Editing a nanobody against a molybdopterin-binding protein

The target is a molybdopterin-binding protein from Xanthomonadaceae: MFRFRHLCALLVLGASAVHGQTPAPHGPATHQRAAAPVDPSPVVIPLDAAARASLTRHTVDATVHGRTLRCEGVALAALLQATGAMPDTPLRGALLDRYALVTARDGYRTLFSLGELDATLGNRGVYLVDRCDGAPLDADSGPLRLLVPDDTRPARGVRQVERITVIAAP

The starting binder is a nanobody of 118 residues: EVQLVESGGGLVQPGGSLTLSCAASGSTSRIFLMAWYRQAPGKKRELVAGIYRSGITGYADSVKGRFTISRDNAKNSVYLQMNSLRAEDTAVYYCAVYLRDSPEYGHWGQGTLVTVSS

Computed backbone of the complex, before any changes:
């Protein structure tokens, strides 16, 4: 009964009249909050210290193979938002088919959907860390790794992160 | 095709101040992140400060409260105000910019030397 009346929602996506070059309002003169631009897919994410330095650092406790690690780093969602690969507003339907593909130096890969990362949807804590137990990461894990404290097994805690790319599903 | 011109380095006494400047030219509309790095002799290159086009800034712990990064979007320029300089701030300072179409690589200037010495 309620599944067939959503066709009218498409008008929201066509509101191109509100970006800063356009004279102000006609019609719905609501000042649309300008959505942060989201880059086309695929988007490679910078991992350099410059890209991470402005982001809040979190202390992250995770159990990996029976050992507790206390690490420091930034939220993956915050990095994606700062770089423009993910909006800083609630994720809309048109972007729900996007994911971050994380690749390690040895070719190990895993992914996280943007919906999983969005604070208003999945809100999964995923952290890109560069220090654990008071020291920089060792060569087997570093210089960057992921921690996913709420995952039951550490399989998505990618070591030696080499590349992160945001991709729209085909 | 971005060219970077760095300036403002020099010799300064401990406790002194310097302002570094970096002007970008060429295809600058694609720049979304600008930064200063430094490298002391025999040391690895390290971040000093970064600034996104949005104005969000970040600093290395060793410089917080003493250094300020800023940018002028109209001039495509980034600045580093360095106050309360110390001997350990002696290094070659490099401007870096990140372009949207190849964001995994920083584009680097040639560097400007800062020497803090009495």
């Amino acid at each position: 009964m309620f599944r067939f009346r959503h066709l009218c929602a498409l008008l929201v996506l066509g509101a191109s009249a509100v970006h800063g070059q356009t004279p102000a309002p006609h019609g719905p003169a609501t000042h649309q909050r300008a959505a942060a631009p989201v880059d086309p897919s695929p988007v490679v994410i910078p991992l350099d210290a410059a890209a991470r330095a402005s982001l809040t650092r979190h202390t992250v406790d995770a159990t990996v193979h029976g050992r507790t690690l206390r690490c420091e780093g930034v939220a993956l969602a915050a990095l994606l938002q700062a770089t423009g690969a993910m909006p800083d507003t609630p994720l809309r339907g048109a972007l729900l088919d996007r994911y971050a593909l994380v690749t390690a130096r040895d070719g190990y890969r895993t992914l996280f959907s943007l919906g999983e990362l969005d604070a208003t949807l999945g809100n999964r804590g995923v952290y890109l860390v560069d220090r654990c137990d008071g020291a920089p990461l060792d060569a087997d894990s570093g210089p960057l790794r992921l921690l996913v404290p709420d995952d039951t097994r550490p399989a998505r805690g990618v070591r030696q992160v080499e590349r992160i790319t945001v991709i729209a599903a085909p | 095709e971005v060219q970077l011109v760095e300036s403002g380095g020099g010799l300064v006494q401990p406790g002194g101040s310097l302002t570094l400047s970096c002007a970008a030219s060429g295809s600058t509309s694609r720049i979304f992140l600008m930064a200063w790095y430094r490298q002391a002799p025999g040391k690895k290159r390290e971040l000093v400060a970064g600034i996104y086009r949005s104005g969000i800034t970040g600093y290395a712990d060793s410089v917080k409260g003493r250094f300020t990064i800023s940018r002028d979007n109209a001039k495509n320029s980034v600045y580093l105000q360095m106050n309360s300089l110390r001997a350990e701030d002696t290094a070659v300072y490099y401007c870096a910019v990140y372009l949207r179409d190849s964001p995994e690589y920083g584009h680097w200037g040639q560097g400007t030397l800062v020497t803090v010495s009495s």

The site on the target includes a loop from Asp39 to Asp48, with nonpolar Val44, Ile45 and Pro46 between its acidic ends. An alanine-rich helix follows, leading to Ser54 and Leu55, and another helix contributes Ala82 and Thr83. Residues are numbered sequentially along each chain, not by an antibody scheme. All structures and binding outcomes here are predictions, with no measurements behind them.

The starting design is the current lead. Its Ile56, in CDR2, rests on target Ser54, while its Glu104, in CDR3, grazes target Val44 and Arg163. Will the target be bound less tightly after I56V and E104D? Yes, far less tightly, the prediction says. Each edit removes just one carbon, yet the mutant has no reliable pose, a result these modest contacts do not explain.

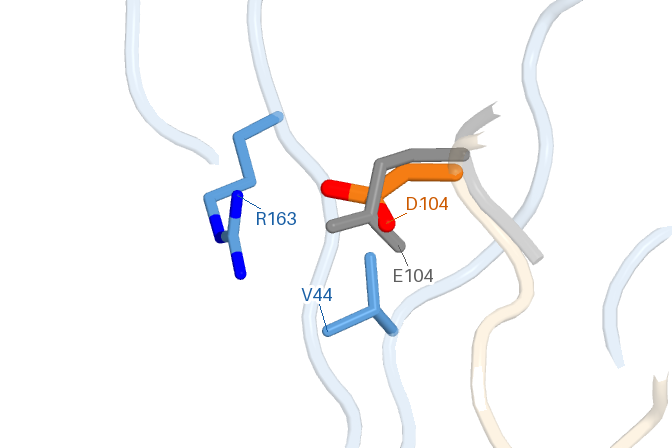
E104D is laid onto the lead's pose near target Val44 and Arg163, with the old side chain gray, the new one orange and target residues blue. Only one of the repeated predictions is pictured each time, with dashes for its possible hydrogen bonds; only those that persist from model to model count as bonds in the text.

Binder Thr57 brushes target Ser54, and binder Arg100 forms a salt bridge with target Asp39 and a hydrogen bond to the backbone of target Thr83. Does the T57L, R100H mutant bind more tightly or more loosely than the current lead? Far more loosely, as computed, and it cannot be placed with confidence. Histidine is shorter than arginine and mostly uncharged, so it probably cannot keep the salt bridge, though T57L may also contribute.

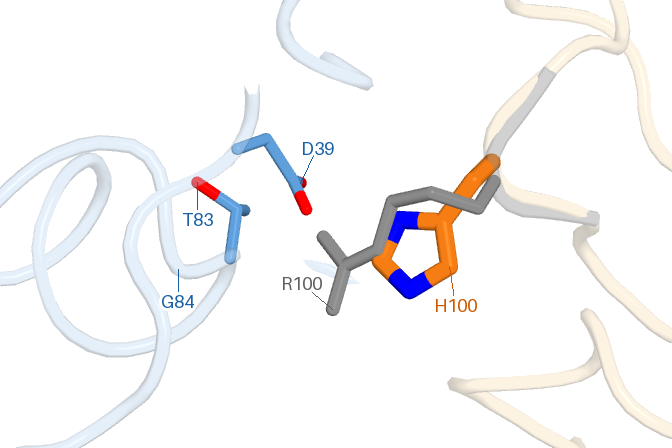
R100H is overlaid on the lead's pose beside target Asp39, Thr83 and Gly84.

Binder Tyr52 lies against target Ala51, Ala82 and Thr83 and hydrogen-bonds to the Ala51 backbone. What does Y52F do to the strength of the complex when joined by I56Y and R100N, at the positions facing target Ser54 and Asp39? The combination greatly weakens the modelled complex. No dependable pose emerges, so the effects of a lost hydroxyl, added bulk and a lost charge cannot be separated.

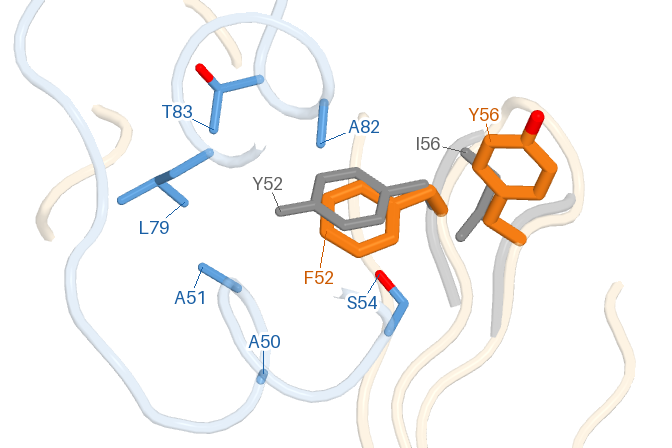
Y52F and I56Y are laid onto the lead's pose among target Ala51, Ser54, Ala82 and Thr83.

Binder Phe32, in CDR1, sits on target Pro46 and Thr83, while binder Tyr52 bonds to target Ala51. Does the F32L, Y52F mutant hold on more tightly? Seemingly yes: predicted binding improves, and it becomes the current lead.

Leu32 only skims the target, while Phe52 lies against target Ala51, Ser54, Ala82 and Thr83. The pose shifts, and binder Arg53 and Ser54 gain hydrogen bonds to the target backbone at Thr83 and Ala82, respectively. Binder Tyr37 leaves target Ala50 to bond with target Asp48, which loses its bond to binder Tyr98. The smaller side chains may let CDR2 settle against the helix end, where backbone carbonyls are often free to accept hydrogen bonds.

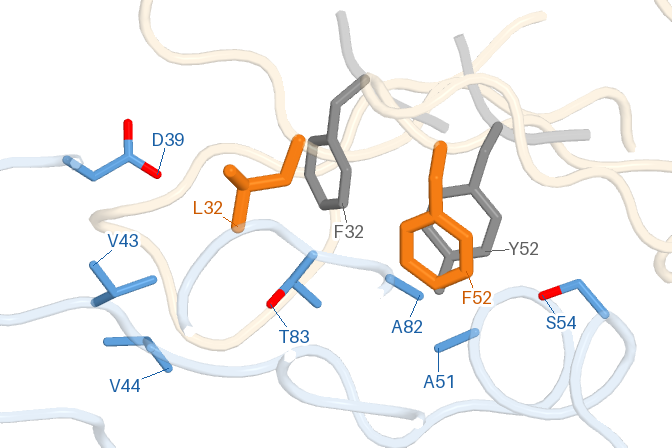
Y52F and F32L appear with target Asp39, Val44, Ala51, Ala82 and Thr83.

Binder Tyr98 now covers target Val44, Ile45 and Pro46 and bonds to the Val44 backbone, while binder Thr57 still brushes target Ser54. Do T57A and Y98M improve binding, or are they a liability? They are a large predicted liability. Ala57 keeps its light touch, but Met98 rests only on target Pro46, and the new backbone bonds from CDR2 disappear. A flexible chain may support the target loop less well than a broad ring.

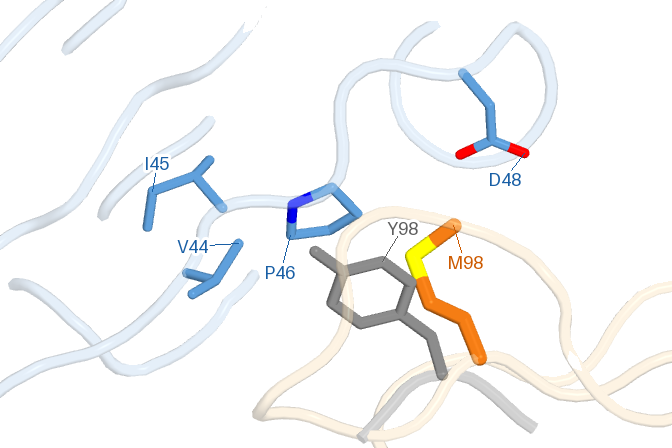
Y98M is shown beside target Val44, Ile45, Pro46 and Asp48.

Binder Ile56 contacts target Ser54 and Ala82, and binder Tyr105 leans on target Asp48 and hydrogen-bonds to it. Would swapping the current lead for the I56N, Y105D mutant improve our hit? No, it is a major computed setback, with no trustworthy pose. Placing an aspartate near target Asp48 could cause repulsion, and asparagine may give up useful nonpolar contact.

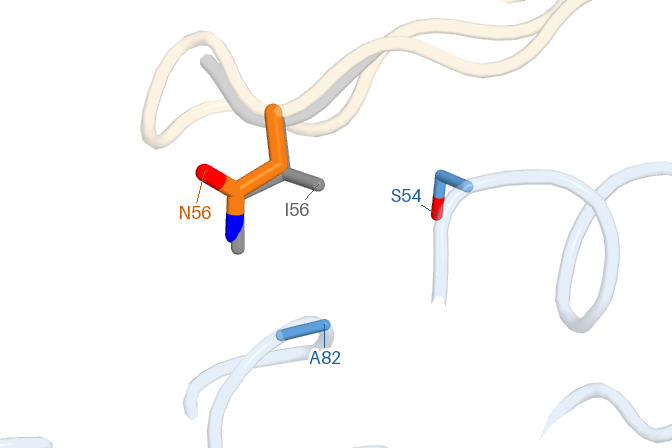
I56N is overlaid on the lead's pose near target Ser54 and Ala82.

Binder Ile56 lies on target Ser54 and Ala82, binder Thr57 grazes that serine, and binder Pro103 meets target Arg163. Will the target be bound less tightly after I56K, T57I and P103V? No, it is predicted to be bound more tightly, and all three edits enter the current lead.

Lys56 lies along target Ser54 and Leu55, Ile57 remains peripheral, and Val103 reaches target Val44 as well as Arg163. Binder Tyr37 regains its contact and backbone bond with target Ala50, although binder Tyr98 and Tyr105 lose their hydrogen bonds. Lysine may suit this edge because its long chain can pack while its charge stays in water, but no single edit can be credited.

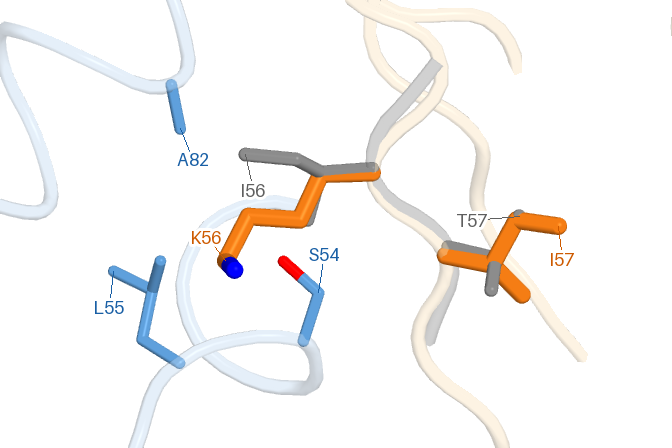
I56K and T57I appear with target Ser54, Leu55 and Ala82.

Binder Tyr105 now only skims target Asp48 and Ala50, and binder Gly106 makes no lasting contact. Does the Y105I, G106S mutant bind more tightly or more loosely than the current lead? More loosely, by prediction. Ile105 just reaches target Asp48, and Ser106 stays clear. Binder Tyr98 gains target Ala50, but binder Tyr37 loses its bond there and binder Leu33 leaves target Pro46, suggesting an indirect effect on how the nanobody sits.

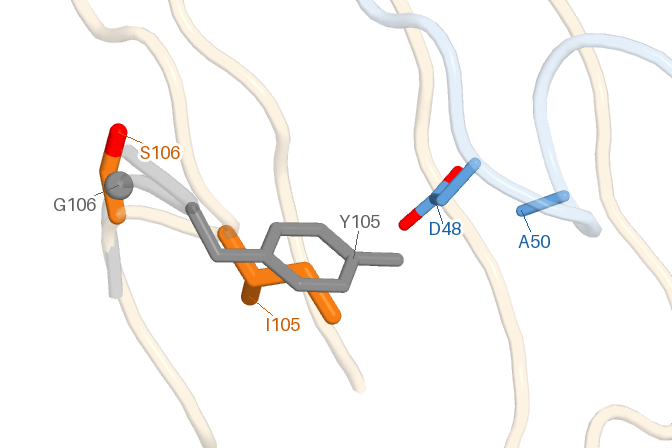
Y105I and G106S are shown with target Asp48 and Ala50.

Binder Tyr98 rests on target Pro46, binder Ile57 brushes target Ser54, and binder Gly106 remains off the interface. What do I57A, Y98I and G106S do to the strength of the complex? They are expected to weaken it greatly. Ile98 contacts target Pro46 and Asp48, and the other edits add no direct contact. Binder Leu33 again leaves Pro46, binder Tyr37 loses its bond to target Ala50, and binder Phe52 leaves target Thr83. A branched side chain at 98 may fit locally while unsettling its neighbors.

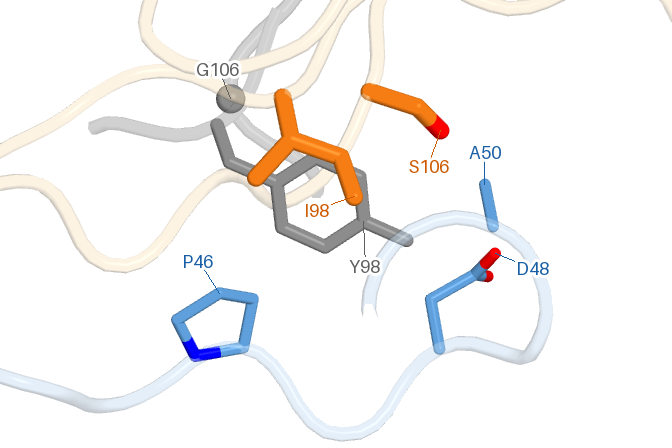
Y98I and G106S appear with target Pro46, Asp48 and Ala50.

Binder Arg100 lies across target Asp39 and Pro40, with its backbone bonded to that of target Val44. Binder Tyr59 grazes target Ala53. Does the Y59R, R100Y mutant hold on more tightly? Seemingly not; its modelled grip loosens sharply. Arg59 stays marginal, and Tyr100 keeps the backbone bond and Pro40 but gives up Asp39. The pose shifts, and binder Arg53 loses both its salt bridge to target Asp39 and its bond to target Thr83. Arginine at 100 may help anchor this acidic part of the loop.

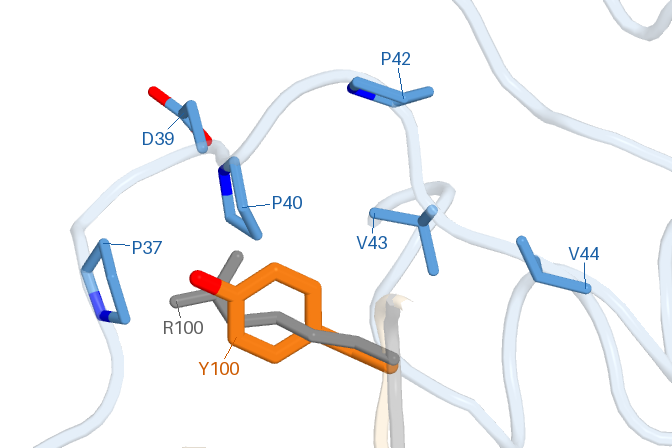
R100Y is shown with target Asp39, Pro40, Pro42 and Val44.

Binder Lys56 contacts target Ser54 and Leu55, and binder Gly58 just reaches target Ala53 and Ser54. Do K56G and G58D improve binding, or are they a liability? They are a severe liability in the prediction, which yields no convincing pose. Glycine removes the side-chain packing at 56, and aspartate may add bulk and charge where there is little room.

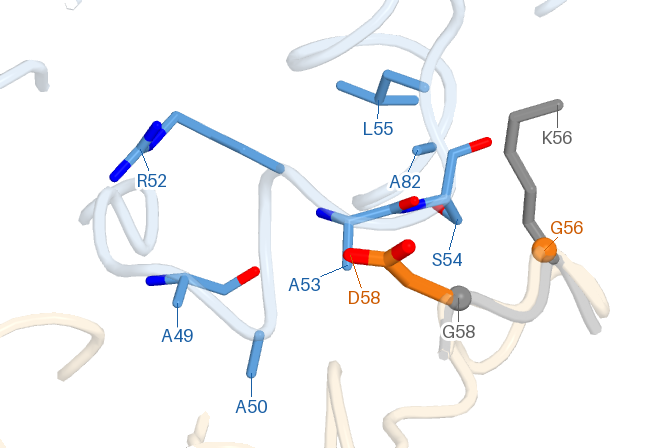
K56G and G58D are laid onto the lead's pose near target Ala53, Ser54, Leu55 and Ala82.

The binder's own Ser54 bonds to the backbone of target Ala82, and its Tyr98 sits on target Pro46. Would trading the current lead for the S54T, Y98I mutant be an improvement? No, it is a large predicted setback. Thr54 keeps the bond and adds packing on Ala82, and Ile98 keeps Pro46. However, binder Leu33 and Tyr37 lose their hold on target Pro46 and Ala50, respectively. Similar losses accompany the earlier Y98I mutant, which casts suspicion on that edit.

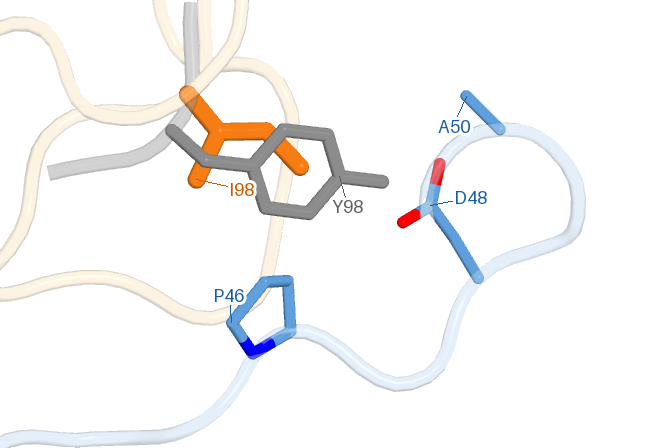
Y98I appears beside target Pro46, Asp48 and Ala50.

Binder Gly58 skims target Ala53 and Ser54, while binder Arg100 engages target Asp39, Pro40 and Val44. Will the target be bound less tightly after G58L and R100K? Yes, computed binding is far weaker, and the pose is uncertain. Keeping a positive charge is not enough in this pair: lysine may lack arginine's flat, hydrogen-bonding tip where it is needed, or leucine may crowd the target helix.

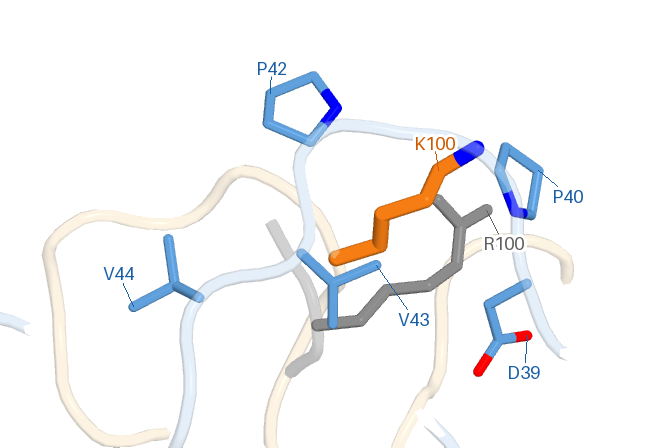
R100K is shown with target Asp39, Pro40, Pro42 and Val44.

Binder Val103 contacts target Val44 and Arg163, and binder Ser54 bonds to the backbone of target Ala82. Does the S54T, V103S mutant bind more tightly or more loosely than the current lead? More tightly, as modelled, so both edits are carried forward.

Ser103 only brushes target Val44, while Thr54 keeps the hydrogen bond and also presses on target Ala82. Binder Arg53 gains packing on target Thr83 and Gly84, binder Lys56 moves from target Leu55 to Ala82, and binder Tyr37 releases target Ala50. Threonine's extra methyl plausibly tightens the fit of CDR2 around the helix end, although V103S may share the credit.

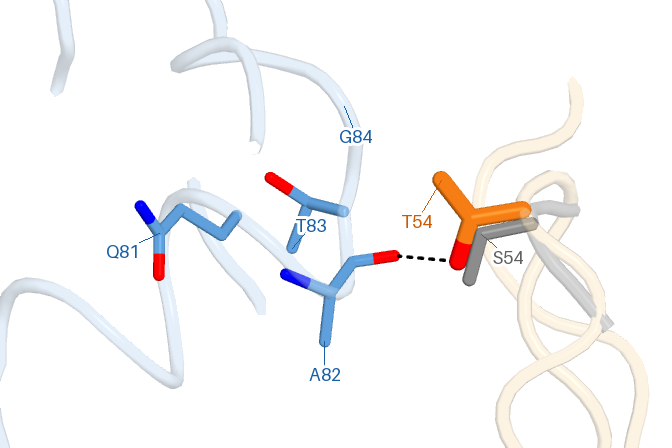
S54T appears with target Gln81, Ala82, Thr83 and Gly84.

Binder Ser102 and Ser103 both graze target Val44. What do S102V and S103Y do to the strength of the complex? Nothing notable is predicted, and the current lead stays. Val102 remains marginal, while Tyr103 settles on target Val44 and Arg163. Added contact at this tip of CDR3 apparently counts for little.

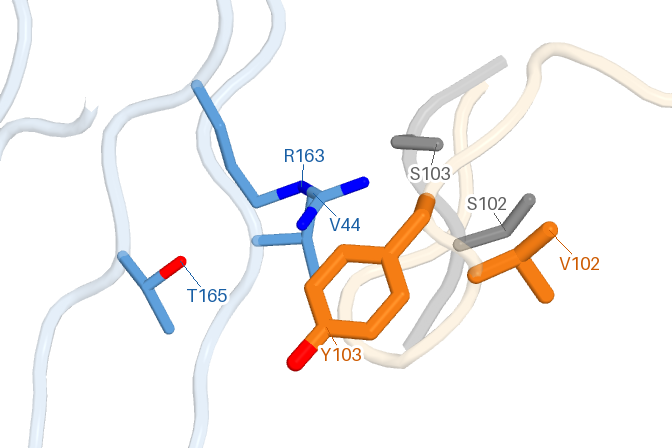
S103Y and S102V are shown with target Val44, Arg163 and Thr165.

Binder Tyr98 now spans target Ile45 and Pro46, and binder Asp101 brushes target Val44. Does the Y98V, D101V mutant hold on more tightly? Seemingly not; its predicted grip is far looser. Val98 hardly reaches Pro46, and Val101 only skims target Pro42 and Val44. Binder Leu33 comes off target Ala50 and Ala51, and binder Arg53 stops packing against target Thr83. Valine is probably too small to stand in for the ring.

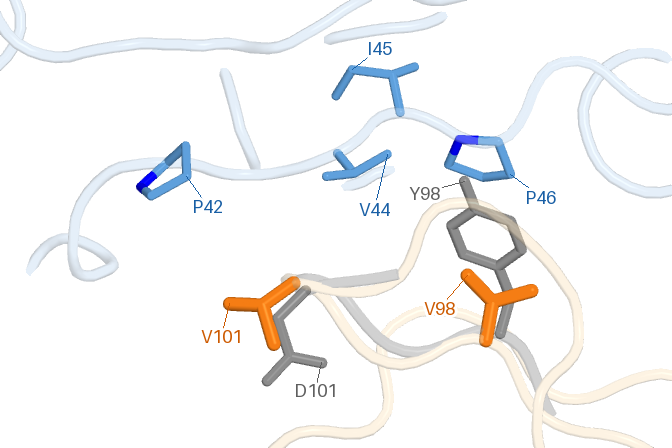
Y98V and D101V appear with target Pro42, Val44, Ile45 and Pro46.

With binder Tyr98 on target Ile45 and Pro46, and binder Ser102 just touching target Val44, would the Y98V, S102A mutant improve on the current lead? No, it is a computed setback, though a smaller one than with D101V. Val98 retains Pro46 but not Ile45, Ala102 stays peripheral, and binder Arg100 loses its packing on target Asp39. The missing ring is the likely common cost, with the partner edit affecting how large the loss is.

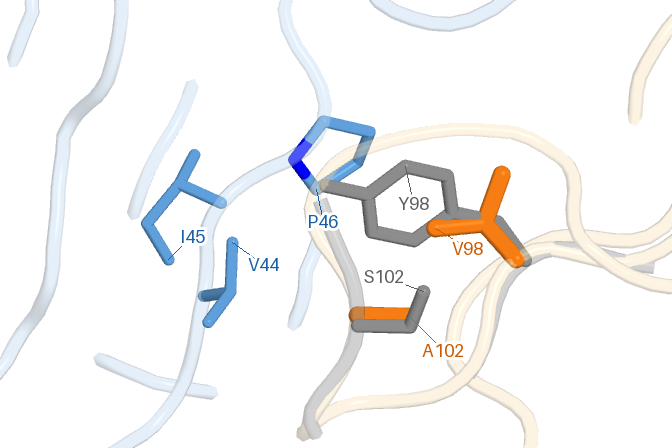
Y98V and S102A are shown with target Val44, Ile45 and Pro46.

The best design overall carries F32L, Y52F, S54T, I56K, T57I and P103S. It is predicted to bind far better than the start, through a confidently modelled interface.

Its sequence is: EVQLVESGGGLVQPGGSLTLSCAASGSTSRILLMAWYRQAPGKKRELVAGIFRTGKIGYADSVKGRFTISRDNAKNSVYLQMNSLRAEDTAVYYCAVYLRDSSEYGHWGQGTLVTVSS

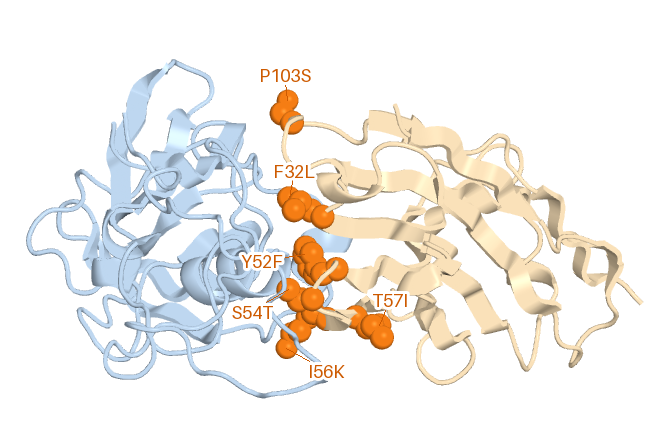
The whole final complex has the target in pale blue and the binder in pale orange, with side chains that differ from the start as orange spheres.

The predictions favor a binder that covers the target's alanine-rich helices with nonpolar side chains: Leu33, Leu47 and Phe52. Beside them, binder Arg53 and Thr54 supply hydrogen bonds to the target backbone at Thr83 and Ala82, and the long chain of binder Lys56 covers target Ser54 and Ala82. Along the target loop, they favor binder Arg53 and Arg100 at Asp39, the ring of binder Tyr98 over Ile45 and Pro46, and the hydroxyls of binder Tyr37 and Tyr105 at Asp48. Binder position 103 accepts both small and large residues.

The predictions disfavor aliphatic replacements for binder Tyr98, the tested replacements for its Arg100 and Tyr105, and aspartate or leucine in place of its Gly58. Each of those edits comes with others, so these warnings rest on recurring patterns and not on isolated effects.